The target is RNA 2',3'-cyclic phosphodiesterase from Chloroflexineae.

Target sequence: MRLFIALELPSAIRDELVSVQERMRSTAPPVRWVVPENMHLTLQFLGETPPERLAGLKAALADLAVPDITLHLGPLGAFPHLFQPAVVWVGLAGDVAALRGLQATVCAATAARGFAHKERSFYPHLTLGRVREGLNQLRLEALGATLERSDPPRALAWAAGRPLLFESTLTPQGPIYTRP

Starting minibinder: SEREKFLEAFFQFLLPLFLEYLKENGLPLNEKTKESLVDMAKDFFHENDLPITDDDKEFAKKFFFSQ

All structures and binding outcomes here are computed predictions, untested by experiment.

True or false: mutating the binder with Phe44Tyr and Asp49Ile costs it predicted binding. True, and heavily: no reliable complex is modelled. In the starting design, Phe44 in helix 2 rests against target Phe79 and Arg120, while loop residue Asp49 forms salt bridges with target Arg2 and Arg130. Burying a hydroxyl or removing the charge could each be responsible.

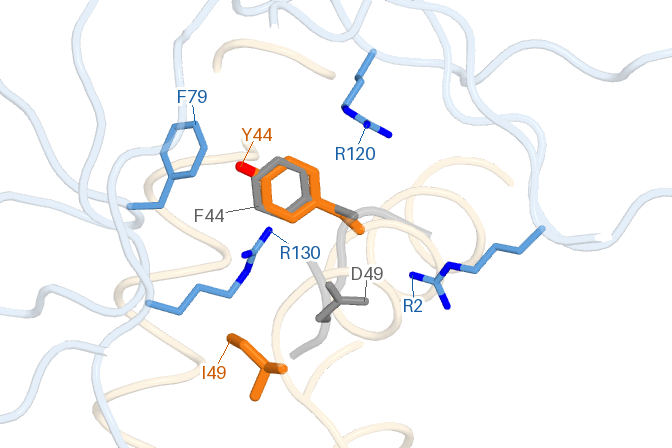
Phe44Tyr and Asp49Ile overlaid on the earlier pose near target Arg2, Phe79, Arg120 and Arg130, with old side chains gray, new ones orange and target residues blue. These views use one predicted model apiece and draw its polar contacts as dashes; the description keeps to bonds found in a majority of the models.

How do Leu17Trp and Glu47Ser affect predicted binding? It is severely impaired, with no credible pose. Leu17 in helix 1 fits against target Ser121 and Tyr123, where tryptophan may be too bulky. Serine also cannot reproduce the salt bridge from Glu47 in helix 2 to target Arg120.

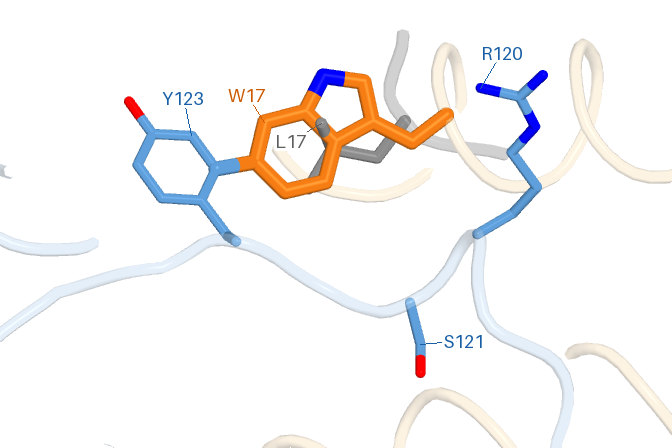
Leu17Trp with target Arg120, Ser121 and Tyr123.

Is a design with Met40Glu and Lys61Tyr predicted to bind more tightly or more loosely? More tightly, and it becomes the template for further mutations. Met40 in helix 2 merely leans on target Arg120. Glutamate pairs with that arginine, touches target Lys118 and hydrogen-bonds to the backbone of target Glu119. Position 61 in helix 3 has no lasting contact either way, so Glu40 is the likelier contributor, though it is not tested alone.

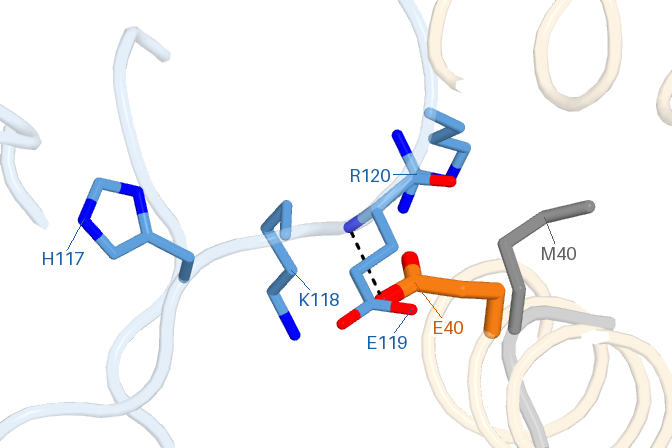
Met40Glu with target His117, Lys118, Glu119 and Arg120.

True or false: Glu24Phe with Pro51Arg weakens predicted binding. True, so much that no dependable pose emerges. Glu24 in helix 1 only grazes target Ser121, and loop residue Pro51 sits against target Glu133. Losing proline's rigidity might unsettle the loop, but these sparse contacts leave the cause open.

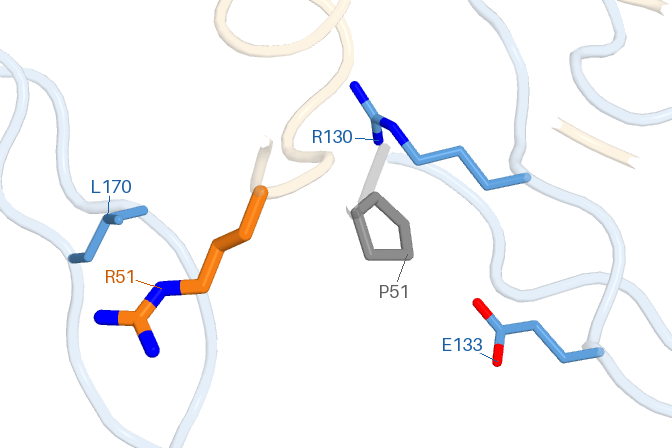
Pro51Arg with target Arg130, Glu133 and Leu170.

What do Glu47Lys and Pro51His do to modelled binding? They impair it greatly, leaving the placement uncertain. The template's Glu47 bridges target Lys118 and Arg120, so lysine would probably be repelled. Pro51, which touches target Glu133, is again replaced and may share the blame.

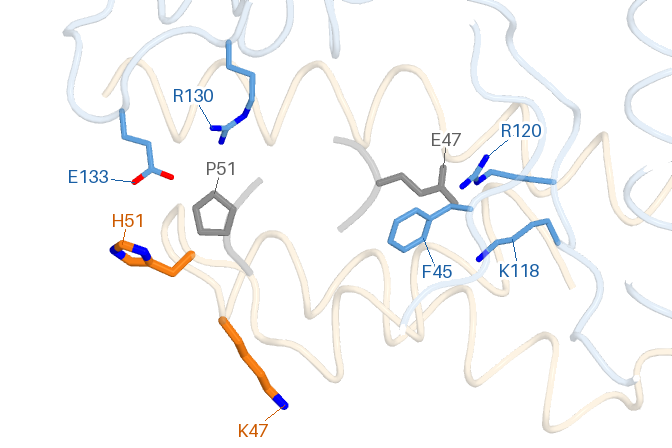
Glu47Lys and Pro51His overlaid on the earlier pose near target Phe45, Lys118, Arg120, Arg130 and Glu133.

Should Leu27Lys with Asp49Glu give tighter or looser predicted binding? Tighter, making this the new template. Loop residue Leu27 has no stable target contact, whereas lysine forms a salt bridge with target Glu119. At position 49, the longer acid trades a bridge to target Arg2 for packing and charge pairing with target Arg130. Either mutation, or both, could supply the gain.

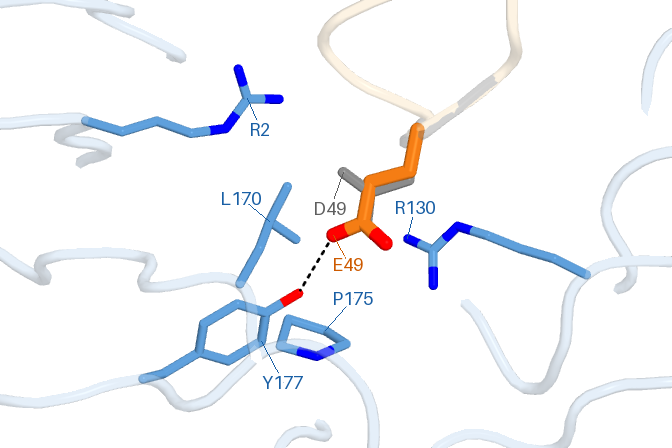
Asp49Glu with target Arg2, Arg130, Leu170, Pro175 and Tyr177.

True or false: Leu15Lys and Glu47Ile reduce predicted binding. True, by a wide margin. Isoleucine keeps the contact with target Phe45 and adds target Thr42, but forfeits the bridges to target Lys118 and Arg120. Position 15 in helix 1 has no regular contact before or after, so the missing charge is the likelier cause.

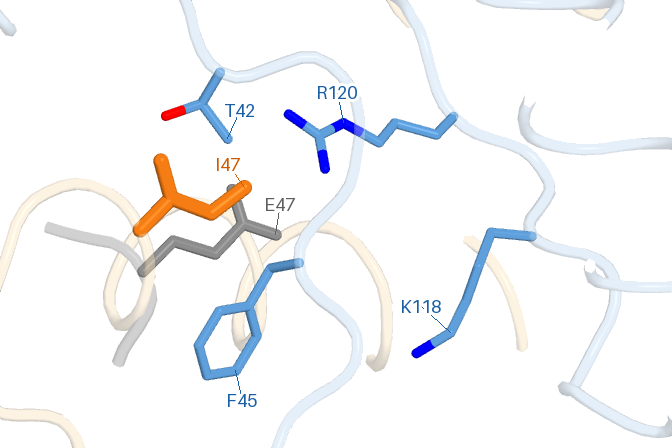
Glu47Ile with target Thr42, Phe45, Lys118 and Arg120.

How would you characterise predicted binding with Leu17Ile and Asp39Glu? Impaired. Isoleucine still touches target Ser121 and Tyr123, and adds target Arg120, but the backbone hydrogen bond to Ser121 disappears. Branching near the backbone may disturb that close approach. Neither acid at position 39 in helix 2 engages the target consistently.

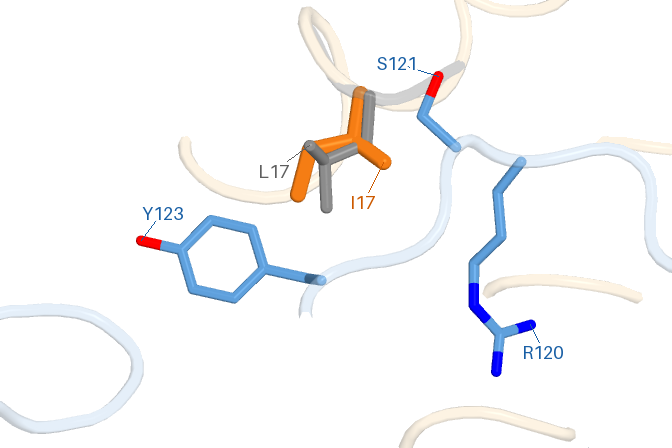
Leu17Ile with target Arg120, Ser121 and Tyr123.

Do Phe6Leu and Ser36Asp tighten or loosen modelled binding? They loosen it. Position 6 in helix 1 shifts its packing from target Ala86 to Pro80 and Gln84. Ser36 in helix 2 hydrogen-bonds to target Glu119, and aspartate replaces that bond with a close meeting of negative charges, a plausible penalty.

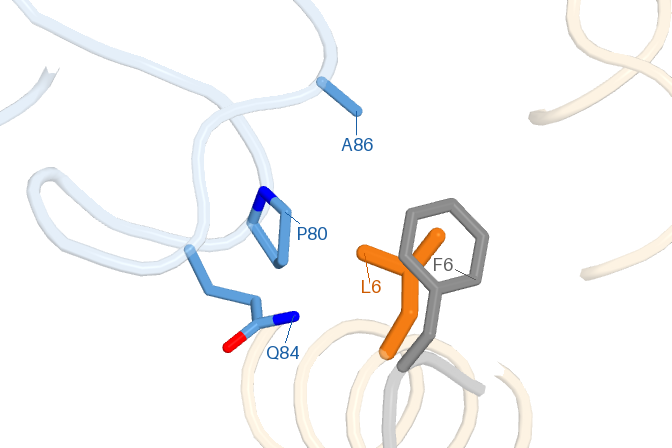
Phe6Leu with target Pro80, Gln84 and Ala86.

True or false: Phe10Leu with Glu49Tyr sacrifices predicted binding. True; the loss is large and no trustworthy pose remains. Phe10 in helix 1 covers target Phe79, Pro80 and Ala86, a nonpolar patch that leucine may fill less well. Tyrosine meanwhile removes the charge that pairs with target Arg130.

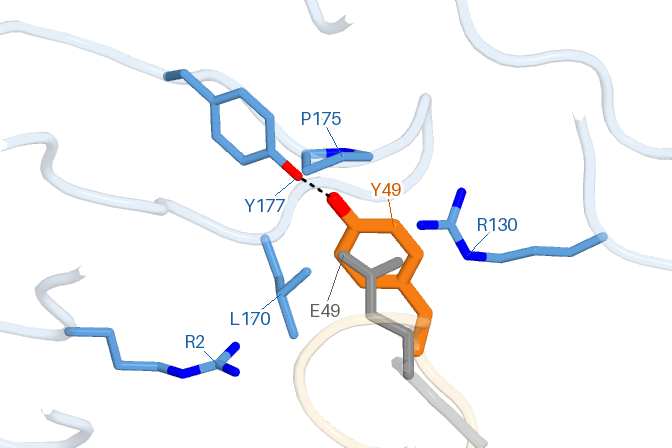
Glu49Tyr with target Arg2, Arg130, Leu170, Pro175 and Tyr177.

What is the predicted effect of Phe6Leu with Tyr21Ser? Improved binding, and both mutations enter the template. Leu6 again moves onto target Pro80 and Gln84, which suggests Ser36Asp causes the earlier loss. Ser21 in helix 1 keeps tyrosine's contacts with target Glu119 and Arg120, and its small size may help binder Leu17 reach Arg120. However, binder Ser36 loses its hydrogen bond, and binder Glu40 and Glu47 each lose a salt bridge, so the contacts only partly explain the gain.

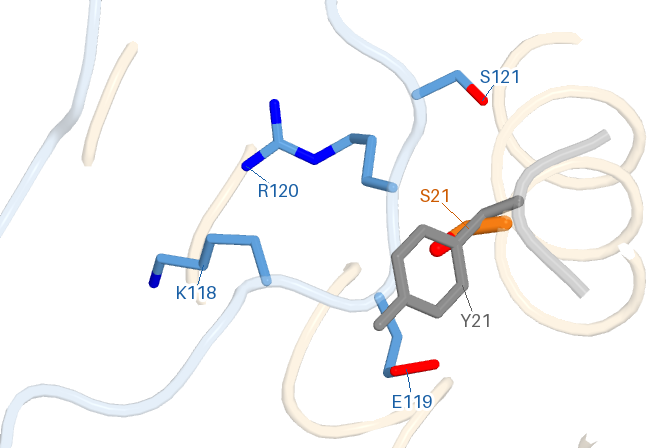
Tyr21Ser with target Lys118, Glu119, Arg120 and Ser121.

Is predicted binding tighter or looser with Phe13Leu and Leu17Phe? Much looser. In helix 1, Leu13 still meets target Phe79 and Pro80 but no longer reaches target Tyr123. Phe17 retains the hydrogen bonds to target Ser121 yet loses target Arg120. Swapping the ring and the leucine apparently spoils the fit.

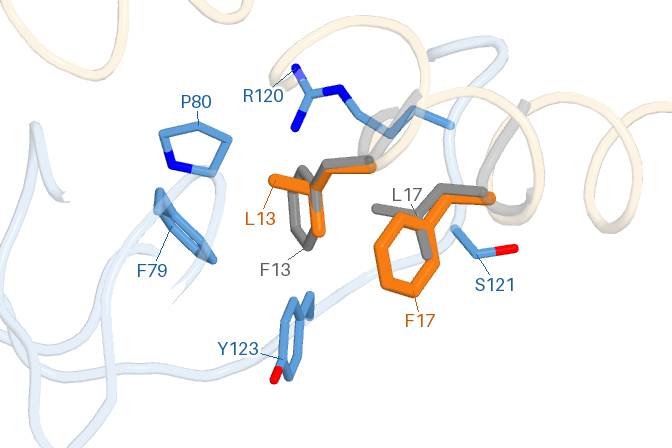
Leu17Phe and Phe13Leu with target Phe79, Pro80, Arg120, Ser121 and Tyr123.

True or false: Ser21Trp and Glu49Arg lower predicted affinity. True, drastically, with no convincing complex. The template's Glu49 pairs with target Arg130, touches target Pro175 and hydrogen-bonds to target Tyr177. Arginine would bring like charges together there, while tryptophan may crowd target Glu119 and Arg120.

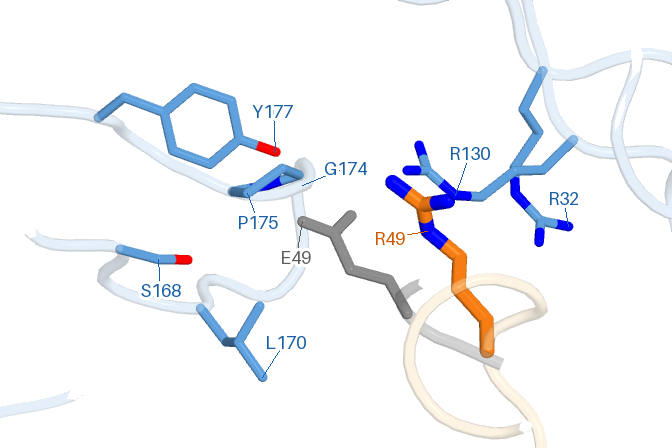
Glu49Arg overlaid on the earlier pose near target Arg32, Arg130, Ser168, Leu170, Gly174, Pro175 and Tyr177.

How does predicted binding respond to Ser21Arg and Asp43Tyr? It weakens. Arg21 gains a hydrogen bond to the backbone of target Glu119, and Tyr43 in helix 2 reaches target Phe45 and Arg120. But Asp43's salt bridge to target Lys118 is gone, and binder Leu17 loses its packing on target Arg120 and Ser121. These losses seem to outweigh the additions.

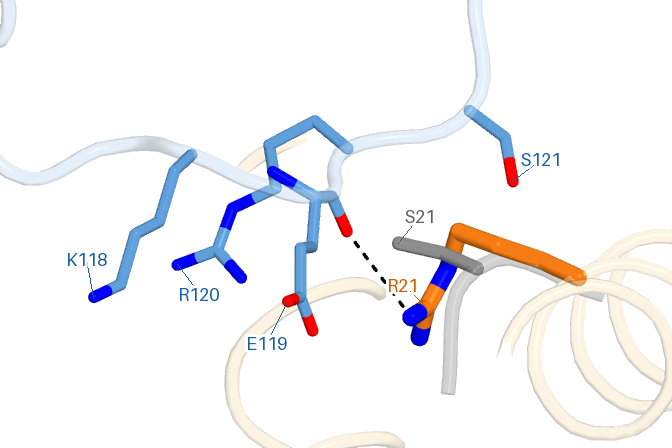
Ser21Arg with target Lys118, Glu119, Arg120 and Ser121.

Would Asn48Asp with Glu49Asn be expected to bind more tightly or more loosely? Far more loosely. Asp48, at the end of helix 2, gains a salt bridge to target Arg130 and a hydrogen bond to target Thr127. The short, neutral Asn49, however, gives up glutamate's bonds to target Arg130 and Tyr177 and only brushes the surface. Moving the charge along by one residue appears to be no substitute.

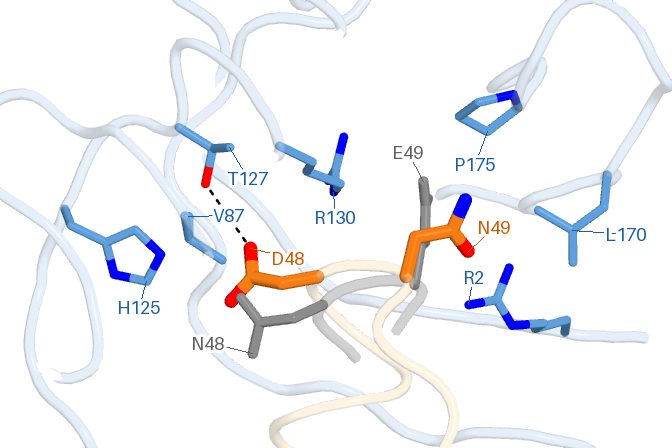
Asn48Asp and Glu49Asn with target Arg2, Val87, His125, Thr127, Arg130, Leu170 and Pro175.

True or false: Glu2Gln and Leu6Arg cost predicted binding. False; it stays about level, and the template is kept. Position 2 in helix 1 only skims the area around target Gln137 in either form. Arg6 exchanges packing on target Pro80 and Gln84 for hydrogen bonds to the backbone of target Gln84 and Pro85, seemingly an even trade.

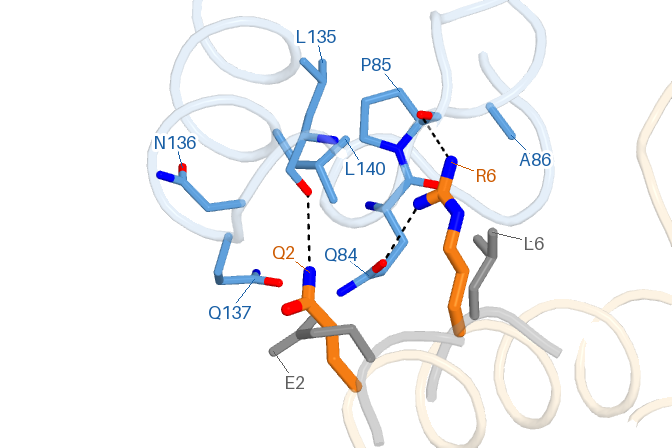
Leu6Arg and Glu2Gln with target Gln84, Pro85, Ala86, Leu135, Asn136, Gln137 and Leu140.

What happens to predicted binding with Leu14Thr and Glu40Ile? It falls sharply, and the pose becomes unreliable. Isoleucine cannot make Glu40's side-chain hydrogen bond to the backbone of target Glu119. Leu14 in helix 1 scarcely reaches target Arg120, but threonine there could weaken the binder's own helix.

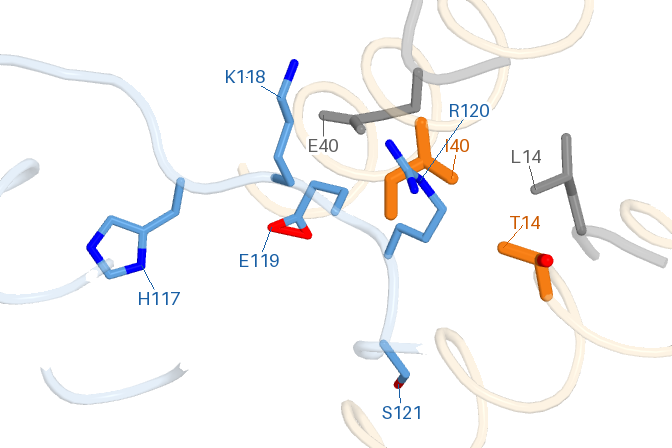
Glu40Ile and Leu14Thr overlaid on the earlier pose near target His117, Lys118, Glu119, Arg120 and Ser121.

The best design carries Phe6Leu, Tyr21Ser, Leu27Lys, Met40Glu, Asp49Glu and Lys61Tyr. Its interface is confidently modelled, and it is predicted to bind far better than the starting design.

Final sequence: SEREKLLEAFFQFLLPLFLESLKENGKPLNEKTKESLVDEAKDFFHENELPITDDDKEFAYKFFFSQ

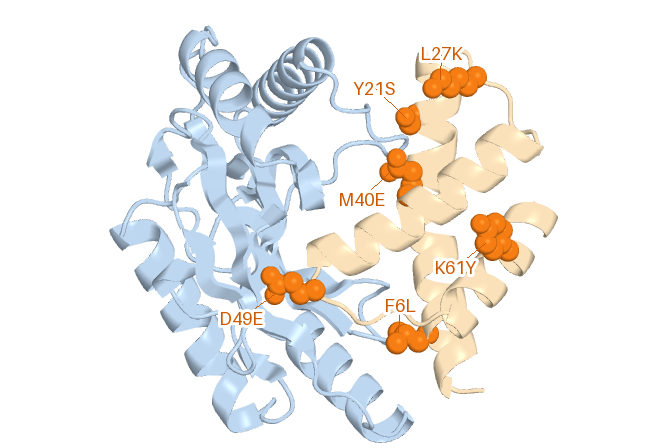
The final complex, with the target pale blue, the binder pale orange and side chains that differ from the start as orange spheres.

The predictions favor a binder that covers the target's Phe79, Pro80 and Tyr123 with nonpolar side chains and meets its basic residues with acids. Because mutations come in pairs, each preference is an inference. On the binder, that means phenylalanine at 10, 13 and 44, and leucine at 17, with its backbone bonded to target Ser121. Asp43 faces target Lys118, Glu47 faces target Arg120, and Glu49 faces target Arg130 and Tyr177. Around target Glu119, the models favor Glu40 for the backbone, Lys27 for the charge and a small residue at 21. Position 6 accepts leucine or arginine. They disfavor removing or reversing the charge at 47 or 49, placing an acid at 36, putting an aromatic ring or isoleucine at 17, and replacing Pro51.